# Side-chain replacements in a nanobody against a DUF1249 protein

The target is a DUF1249 domain-containing protein from a Gammaproteobacteria bacterium.

Target sequence: MDLYEANYINMRLLLPALDQLQGDCVSRVNGCLDLHIRVIEKSPYTSTLNLTYVFTDGNRGQYEPDLYVRVYHDARQAEVVSGLLHGQRHVKRCSRSLEGSWKLNRFLYKWLRYCLRRGHKVHATTH

Starting nanobody, numbered sequentially like the target: EVQLVESGGGVVQPGGSLRLSCVASRISIRDYNMAWYRQTPGNQRDWLATITTDGITFYADSVKGRFTVSRDNAKNTVYLQMNSLRPEDTALYYCRDRGYGYWGQGTLVTVSS

Modelled complex:
Amino acid sequence: MDLYEANYINMRLLLPALDQLQGDCVSRVNGCLDLHIRVIEKSPYTSTLNLTYVFTDGNRGQYEPDLYVRVYHDARQAEVVSGLLHGQRHVKRCSRSLEGSWKLNRFLYKWLRYCLRRGHKVHATTH
Amino acid sequence: EVQLVESGGGVVQPGGSLRLSCVASRISIRDYNMAWYRQTPGNQRDWLATITTDGITFYADSVKGRFTVSRDNAKNTVYLQMNSLRPEDTALYYCRDRGYGYWGQGTLVTVSS
Repeated sequence: MDLYEANYINMRLLLPALDQLQGDCVSRVNGCLDLHIRVIEKSPYTSTLNLTYVFTDGNRGQYEPDLYVRVYHDARQAEVVSGLLHGQRHVKRCSRSLEGSWKLNRFLYKWLRYCLRRGHKVHATTH
Repeated sequence: EVQLVESGGGVVQPGGSLRLSCVASRISIRDYNMAWYRQTPGNQRDWLATITTDGITFYADSVKGRFTVSRDNAKNTVYLQMNSLRPEDTALYYCRDRGYGYWGQGTLVTVSS
């Protein structure tokens, strides 16, 4: 199973109702950071989502990591189309280069596995 | 502290255009995704557009095709070009950095005949 197929499977496990998902959603697990998901765009073949943790400090919040993920339903693949990773303040200026894209998608794989292991899941299209 | 200052708002007629600016200080926007939001009285802030560090753009359906977000990292400035404005676009417009999560003070756009 390649990385992009694995990311698709993990996105579907996290978001089993992805086809009906709209707007903003949050997954909350006791003892874990809240996982925030926003549907950016939907078309017949693709969905684009923002996935992030939000660190709230007073009247502000930091988005970290901050990944935009495109899900290709027809190809059963998912990829990070843009991302900002914590601890890499000098965000990679990756065009769609193979090496940069692979590193971001490897991070998504590990992050989704972590979220799933901790029990994150979004069942409905509500806040 | 990080500061974001929006400007360029004003009163326009339906079908008109405005260009909003968001000048950042004490943060280099090249390192962060930047976003525009708007708010009408009594409602939550609505996301409108994001421009990533790579220059990829995403838009809410309500503004797609009419609004264009862009950035000038050398000027530490984010822009929102708003075309074909409608009365429902009347709102207070904010930019936001996605790294530290600061909000600007907003710039008011009024679309009325």

Every structure and binding outcome here was predicted by computation, and none was measured.

## Round 1: T53W

T53W, in CDR2, was predicted to stabilize the complex greatly. The starting nanobody could not be placed reliably on the target. Now W53 hydrogen-bonded to the backbone of target G83 and lay against target L84 and R93. Tryptophan's broad ring and polar NH may have supplied an anchor, and this design became the parent.

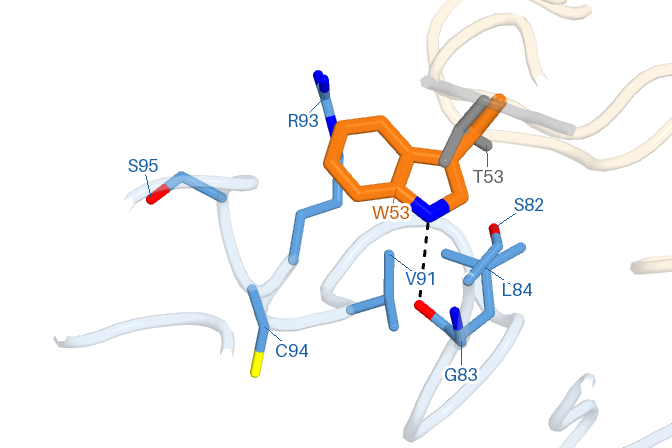
T53W near target G83, L84 and R93, with the old side chain gray, the new one orange and target residues blue. Each close-up shows one of several predicted models, with close polar atoms joined by dashes; the text follows the consensus of the predictions, so the two can differ.

## Round 2: W53S

Relative to the parent, W53S made a far poorer predicted binder. Serine held no lasting target contact, probably because it was too short to cover the same surface. Binder T50 gained contact with target Y68, but binder R96 lost its hydrogen bond to the target G61 backbone. W53 stayed.

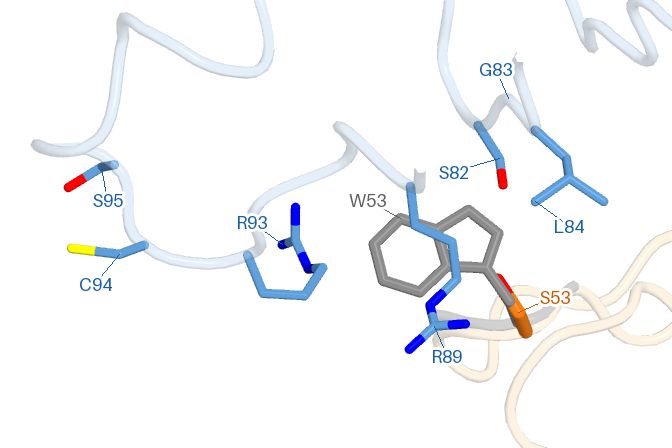
W53S with target G83, L84 and R93.

## Round 3: I29V and I56W

The effect of I29V and I56W on predicted binding was favorable. Position 29, in CDR1, made no persistent target contact before or after. In CDR2, I56 had only grazed target V81 and S82, whereas W56 rested against both and hydrogen-bonded to the V81 backbone. Binder Y32 also gained target H86 and V91, while binder N33 left L84. The larger ring is the likelier cause, though it was not tested alone. Both replacements entered the parent.

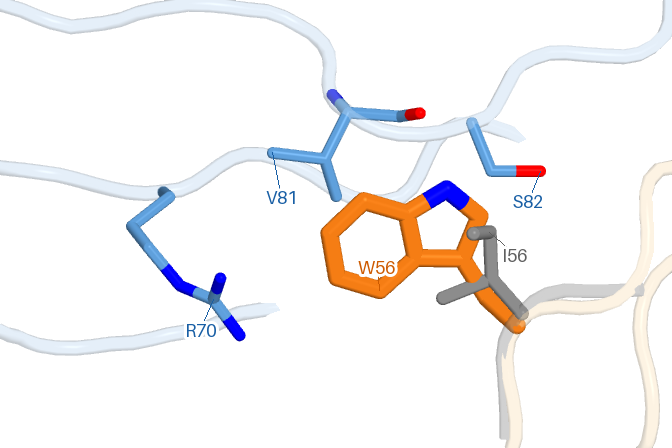
I56W with target R70, V81 and S82.

## Round 4: T52Y

For modelled binding, T52Y was very harmful. In CDR2, T52 had nestled against target Y68 and S82 and hydrogen-bonded to S82. The variant had no dependable placement, suggesting that tyrosine was too bulky for this spot. T52 stayed.

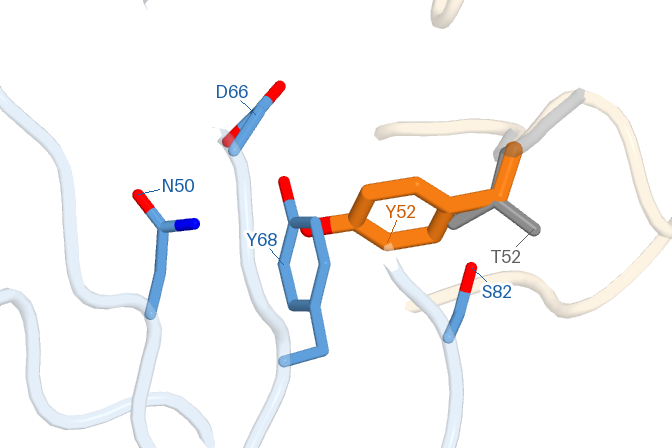
T52Y laid onto the parent's pose, with target N50, D66, Y68 and S82.

## Round 5: G101D

G101D, in CDR3, was predicted to destabilize the complex. Glycine had brushed target R60 and G61. Aspartate pressed against G61 but formed no salt bridge with R60. Binder R98 lost its backbone pairing with target Y63, and binder Y32 left H86. Adding a side chain may have displaced the loop, and the replacement was dropped.

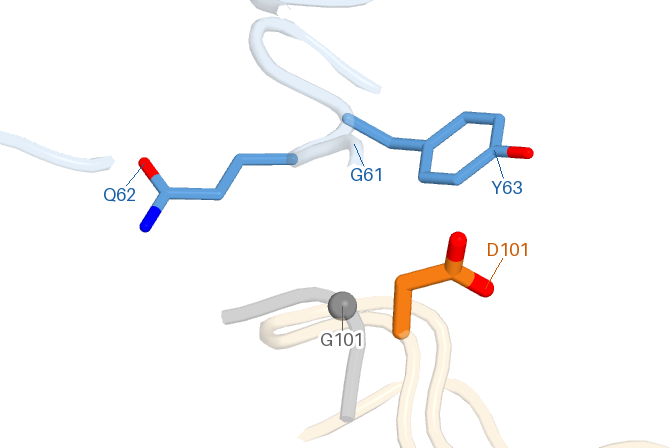
G101D with target G61, Q62 and Y63.

## Round 6: Y100L and G101V

Together, Y100L and G101V made a much poorer predicted binder than the parent. Valine sat more closely against target R60 and G61 than glycine had. However, position 100 traded its backbone hydrogen bond to R60 for a glancing contact with G61, while binder Y102 left R60 and Y32 left H86. Either replacement could have shifted CDR3, and neither was kept.

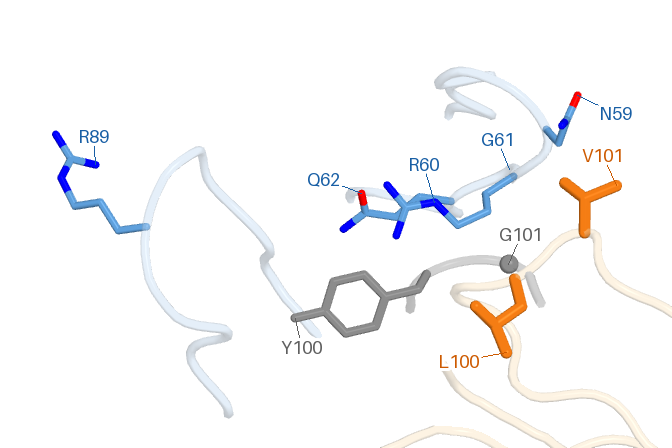
Y100L and G101V with target N59, R60, G61 and Q62.

## Round 7: N33V and G99M

The computed effect of N33V and G99M was strongly detrimental. N33, in CDR1, had hydrogen-bonded to target D66, and G99, in CDR3, had skimmed target Q62, Y63 and H86. The variant's position on the target was uncertain. Valine's lack of a side-chain donor or methionine's bulk could have been responsible. Both were discarded.

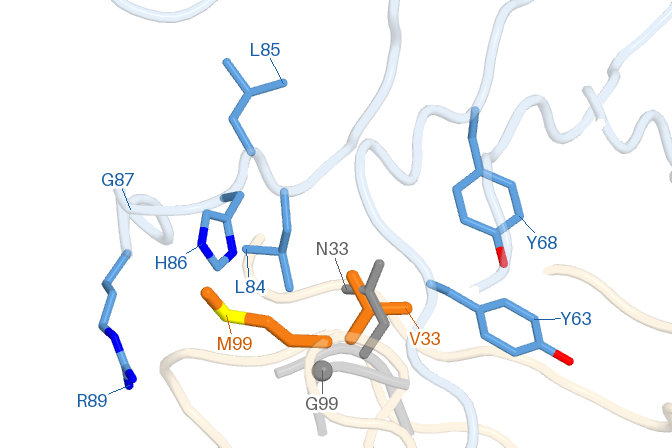
N33V and G99M with target Y63, Y68, L84 and H86.

## Round 8: W53V

For predicted binding, W53V was very harmful. In this parent, W53 hydrogen-bonded to the target G83 backbone and covered L84, R93 and C94. Valine retained only R93, and binder Y32 left target H86. A small hydrophobic group apparently could not stand in for the ring, so W53 remained.

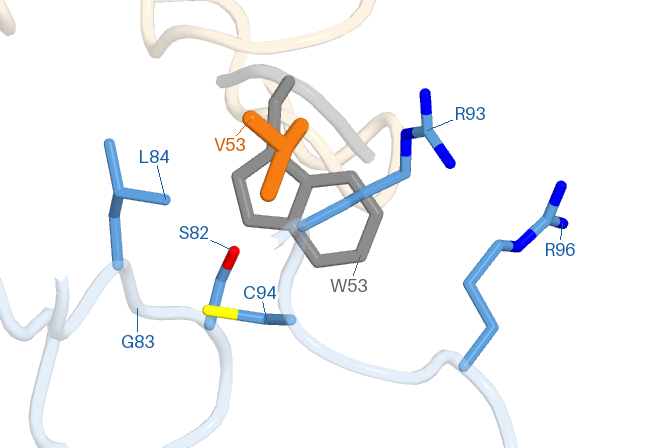
W53V with target G83, L84, R93 and C94.

## Round 9: D54H

D54H, in CDR2, severely destabilized the modelled complex. D54 had hydrogen-bonded to target S82 and lay against target R96, with a backbone hydrogen bond there too. With histidine, no reliable arrangement emerged. A compact, acidic acceptor probably suited this site better than a larger, mostly neutral ring. D54 stayed.

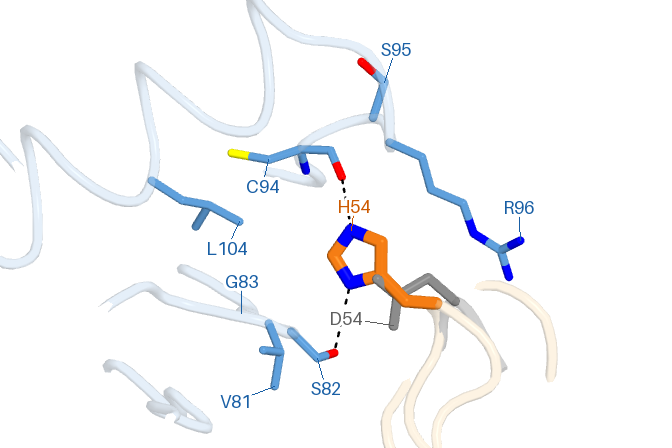
D54H with target S82, C94, S95 and R96.

## Round 10: T52A and Y102D

T52A with Y102D made a far poorer predicted binder than the parent. T52 had contacted target Y68 and S82, and Y102, in CDR3, had leaned on target R60. The variant could not be positioned with confidence. Alanine lacks the hydroxyl that bonded to S82 and aspartate lacks a ring, but their effects could not be separated. Neither was carried forward.

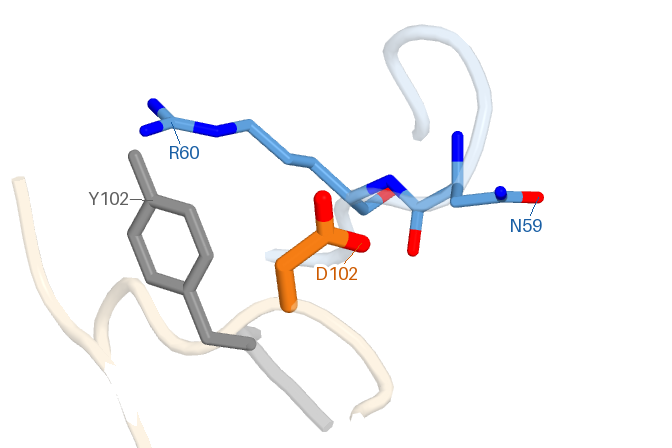
Y102D with target N59 and R60.

## Round 11: W53S

The predicted effect of W53S, now in the parent carrying V29 and W56, was again strongly detrimental. Serine merely brushed target L84, giving up the G83 hydrogen bond and the R93 and C94 contacts. Binder Y32 also lost target H86 and V91. The tryptophan at 56 apparently could not compensate, and W53 was retained.

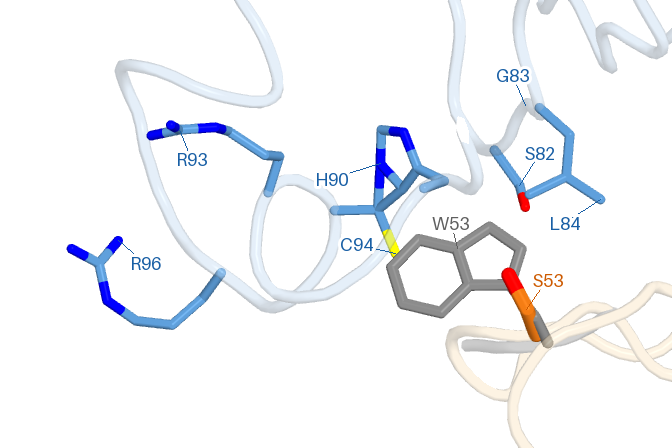
W53S with target G83, L84, R93 and C94.

## Round 12: R98H and Y100K

For computed binding, R98H with Y100K, both in CDR3, was essentially inconsequential. H98 preserved arginine's backbone pairing and packing with target Y63. It lost the salt bridge to target D66 and the hydrogen bond to N50, but also removed a positive charge from beside target R38, so these effects may have cancelled. K100 kept the backbone hydrogen bond to target R60, which evidently did not require tyrosine. The parent was unchanged.

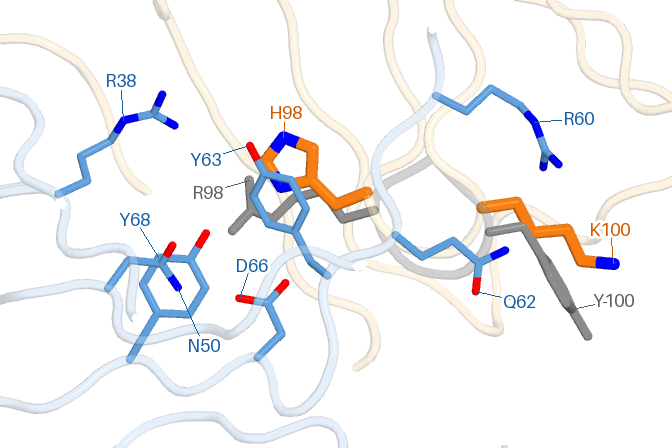
R98H and Y100K with target R38, N50, R60, Y63 and D66.

## Round 13: Y102K

Y102K left the predicted stability of the complex about the same. Tyrosine had rested on target R60, whereas lysine only skimmed N59 and R60. Binder Y32 left target H86, and binder R96 no longer lay against target Y63. These contacts seemed dispensable here, but the replacement was not adopted.

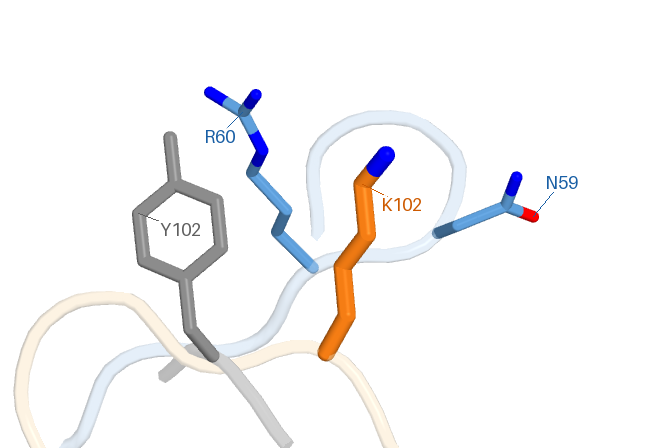
Y102K with target N59 and R60.

## Round 14: N33L

Relative to the parent, N33L made a much poorer predicted binder. Leucine exchanged the hydrogen bond to target D66 for contact with target Y68, G83 and L84. Binder T50 gained Y68 and W53 gained S95, but T52 lost Y68, W53 lost L84 and Y32 lost H86. Leucine may have both deprived D66 of a partner and crowded the CDR2 anchors. N33 stayed.

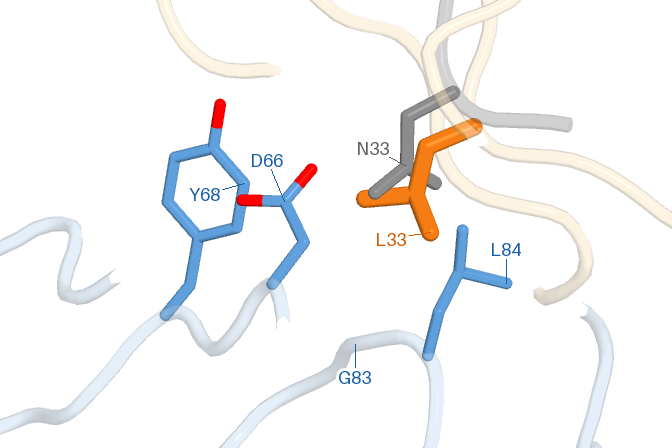
N33L with target D66, Y68, G83 and L84.

## Round 15: D31Q

The effect of D31Q, in CDR1, on modelled binding was roughly neutral. The salt bridge to target R93 gave way to a faint contact with target L84. The charge pair may have contributed little, as is common where water competes for both partners. The parent kept D31.

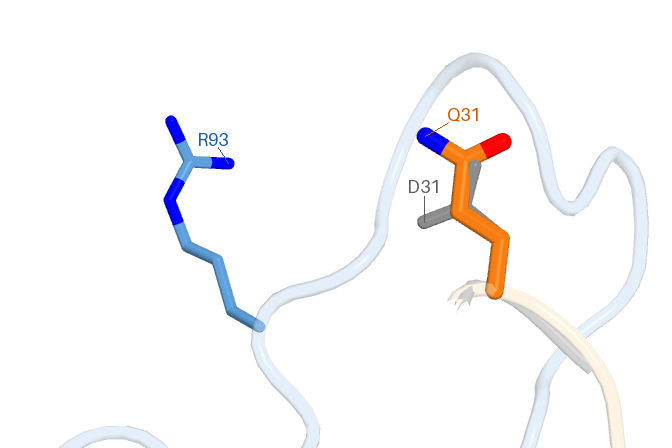
D31Q with target R93.

## Round 16: R96Y

For predicted binding, R96Y in the binder's CDR3 was beneficial. Like arginine, tyrosine hydrogen-bonded to the target G61 backbone and lay against target Y63, although the hydrogen bond to Y63 disappeared. The contacts alone did not explain the gain. A more rigid, uncharged side chain may have suited this arginine-rich face. Y96 entered the parent.

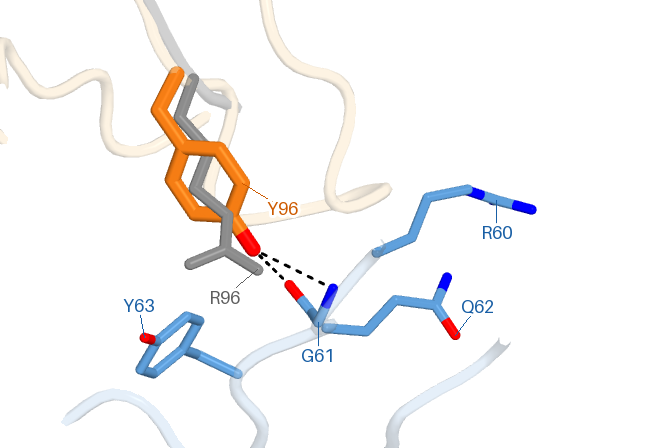
Binder R96Y with target R60, G61, Q62 and Y63.

## Round 17: Y96F and G101A

Y96F with G101A was predicted to destabilize the complex. Phenylalanine still met target Y63 but, lacking a hydroxyl, lost the hydrogen bond to G61. Alanine pressed against target R60 and G61, which glycine had only grazed. Binder G99 and Y100 lost their backbone hydrogen bonds to target Q62 and R60, respectively. Either replacement could have loosened the loop, and neither was kept.

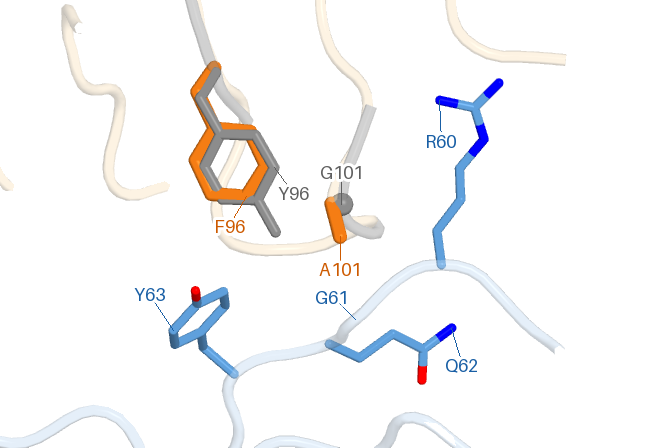
Y96F and G101A with target R60, G61, Q62 and Y63.

## What the predictions favor

The best design came from round 16 and carried I29V, T53W, I56W and R96Y. It had a confidently modelled interface and was predicted to bind far better than the starting nanobody.

Final sequence: EVQLVESGGGVVQPGGSLRLSCVASRISVRDYNMAWYRQTPGNQRDWLATITWDGWTFYADSVKGRFTVSRDNAKNTVYLQMNSLRPEDTALYYCYDRGYGYWGQGTLVTVSS

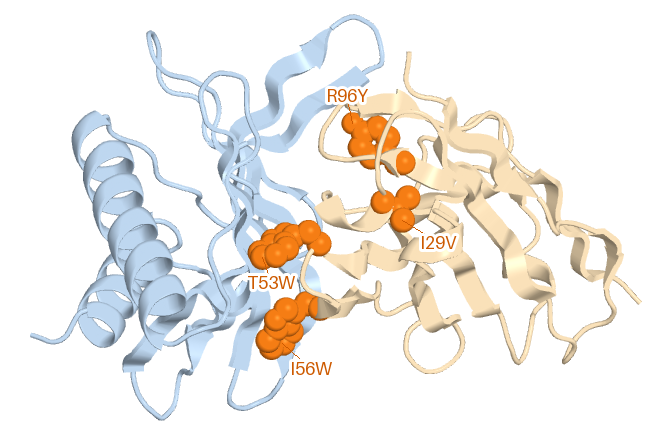
The final complex, with the target pale blue, the binder pale orange and side chains that differ from the start as orange spheres.

The predictions favor a CDR2 fitted closely to the target strand from V81 to L84. Tryptophan at binder position 53 had the clearest support, offering both broad coverage and a backbone hydrogen bond. W56 made similar contacts, though it arrived with I29V. Compact polar residues were preferred nearby: T52 and D54 at target S82, and N33 at target D66.

Along target R60 to Y63, the predictions favor a CDR3 that preserves its backbone hydrogen bonds, with tyrosine at 96 and glycine at 101. Binder W47 and F58 against target I40, and binder K64 paired with target E41, also contributed contacts but were never varied. Positions 31 and 102 tolerated glutamine and lysine, respectively, and 98 and 100 tolerated a joint change.

The predictions argue against small side chains at 53, bulky rings at 52 or 54, and hydrophobic residues at 33. Every variant with a side chain at 101 also fared worse, although only aspartate was tested alone.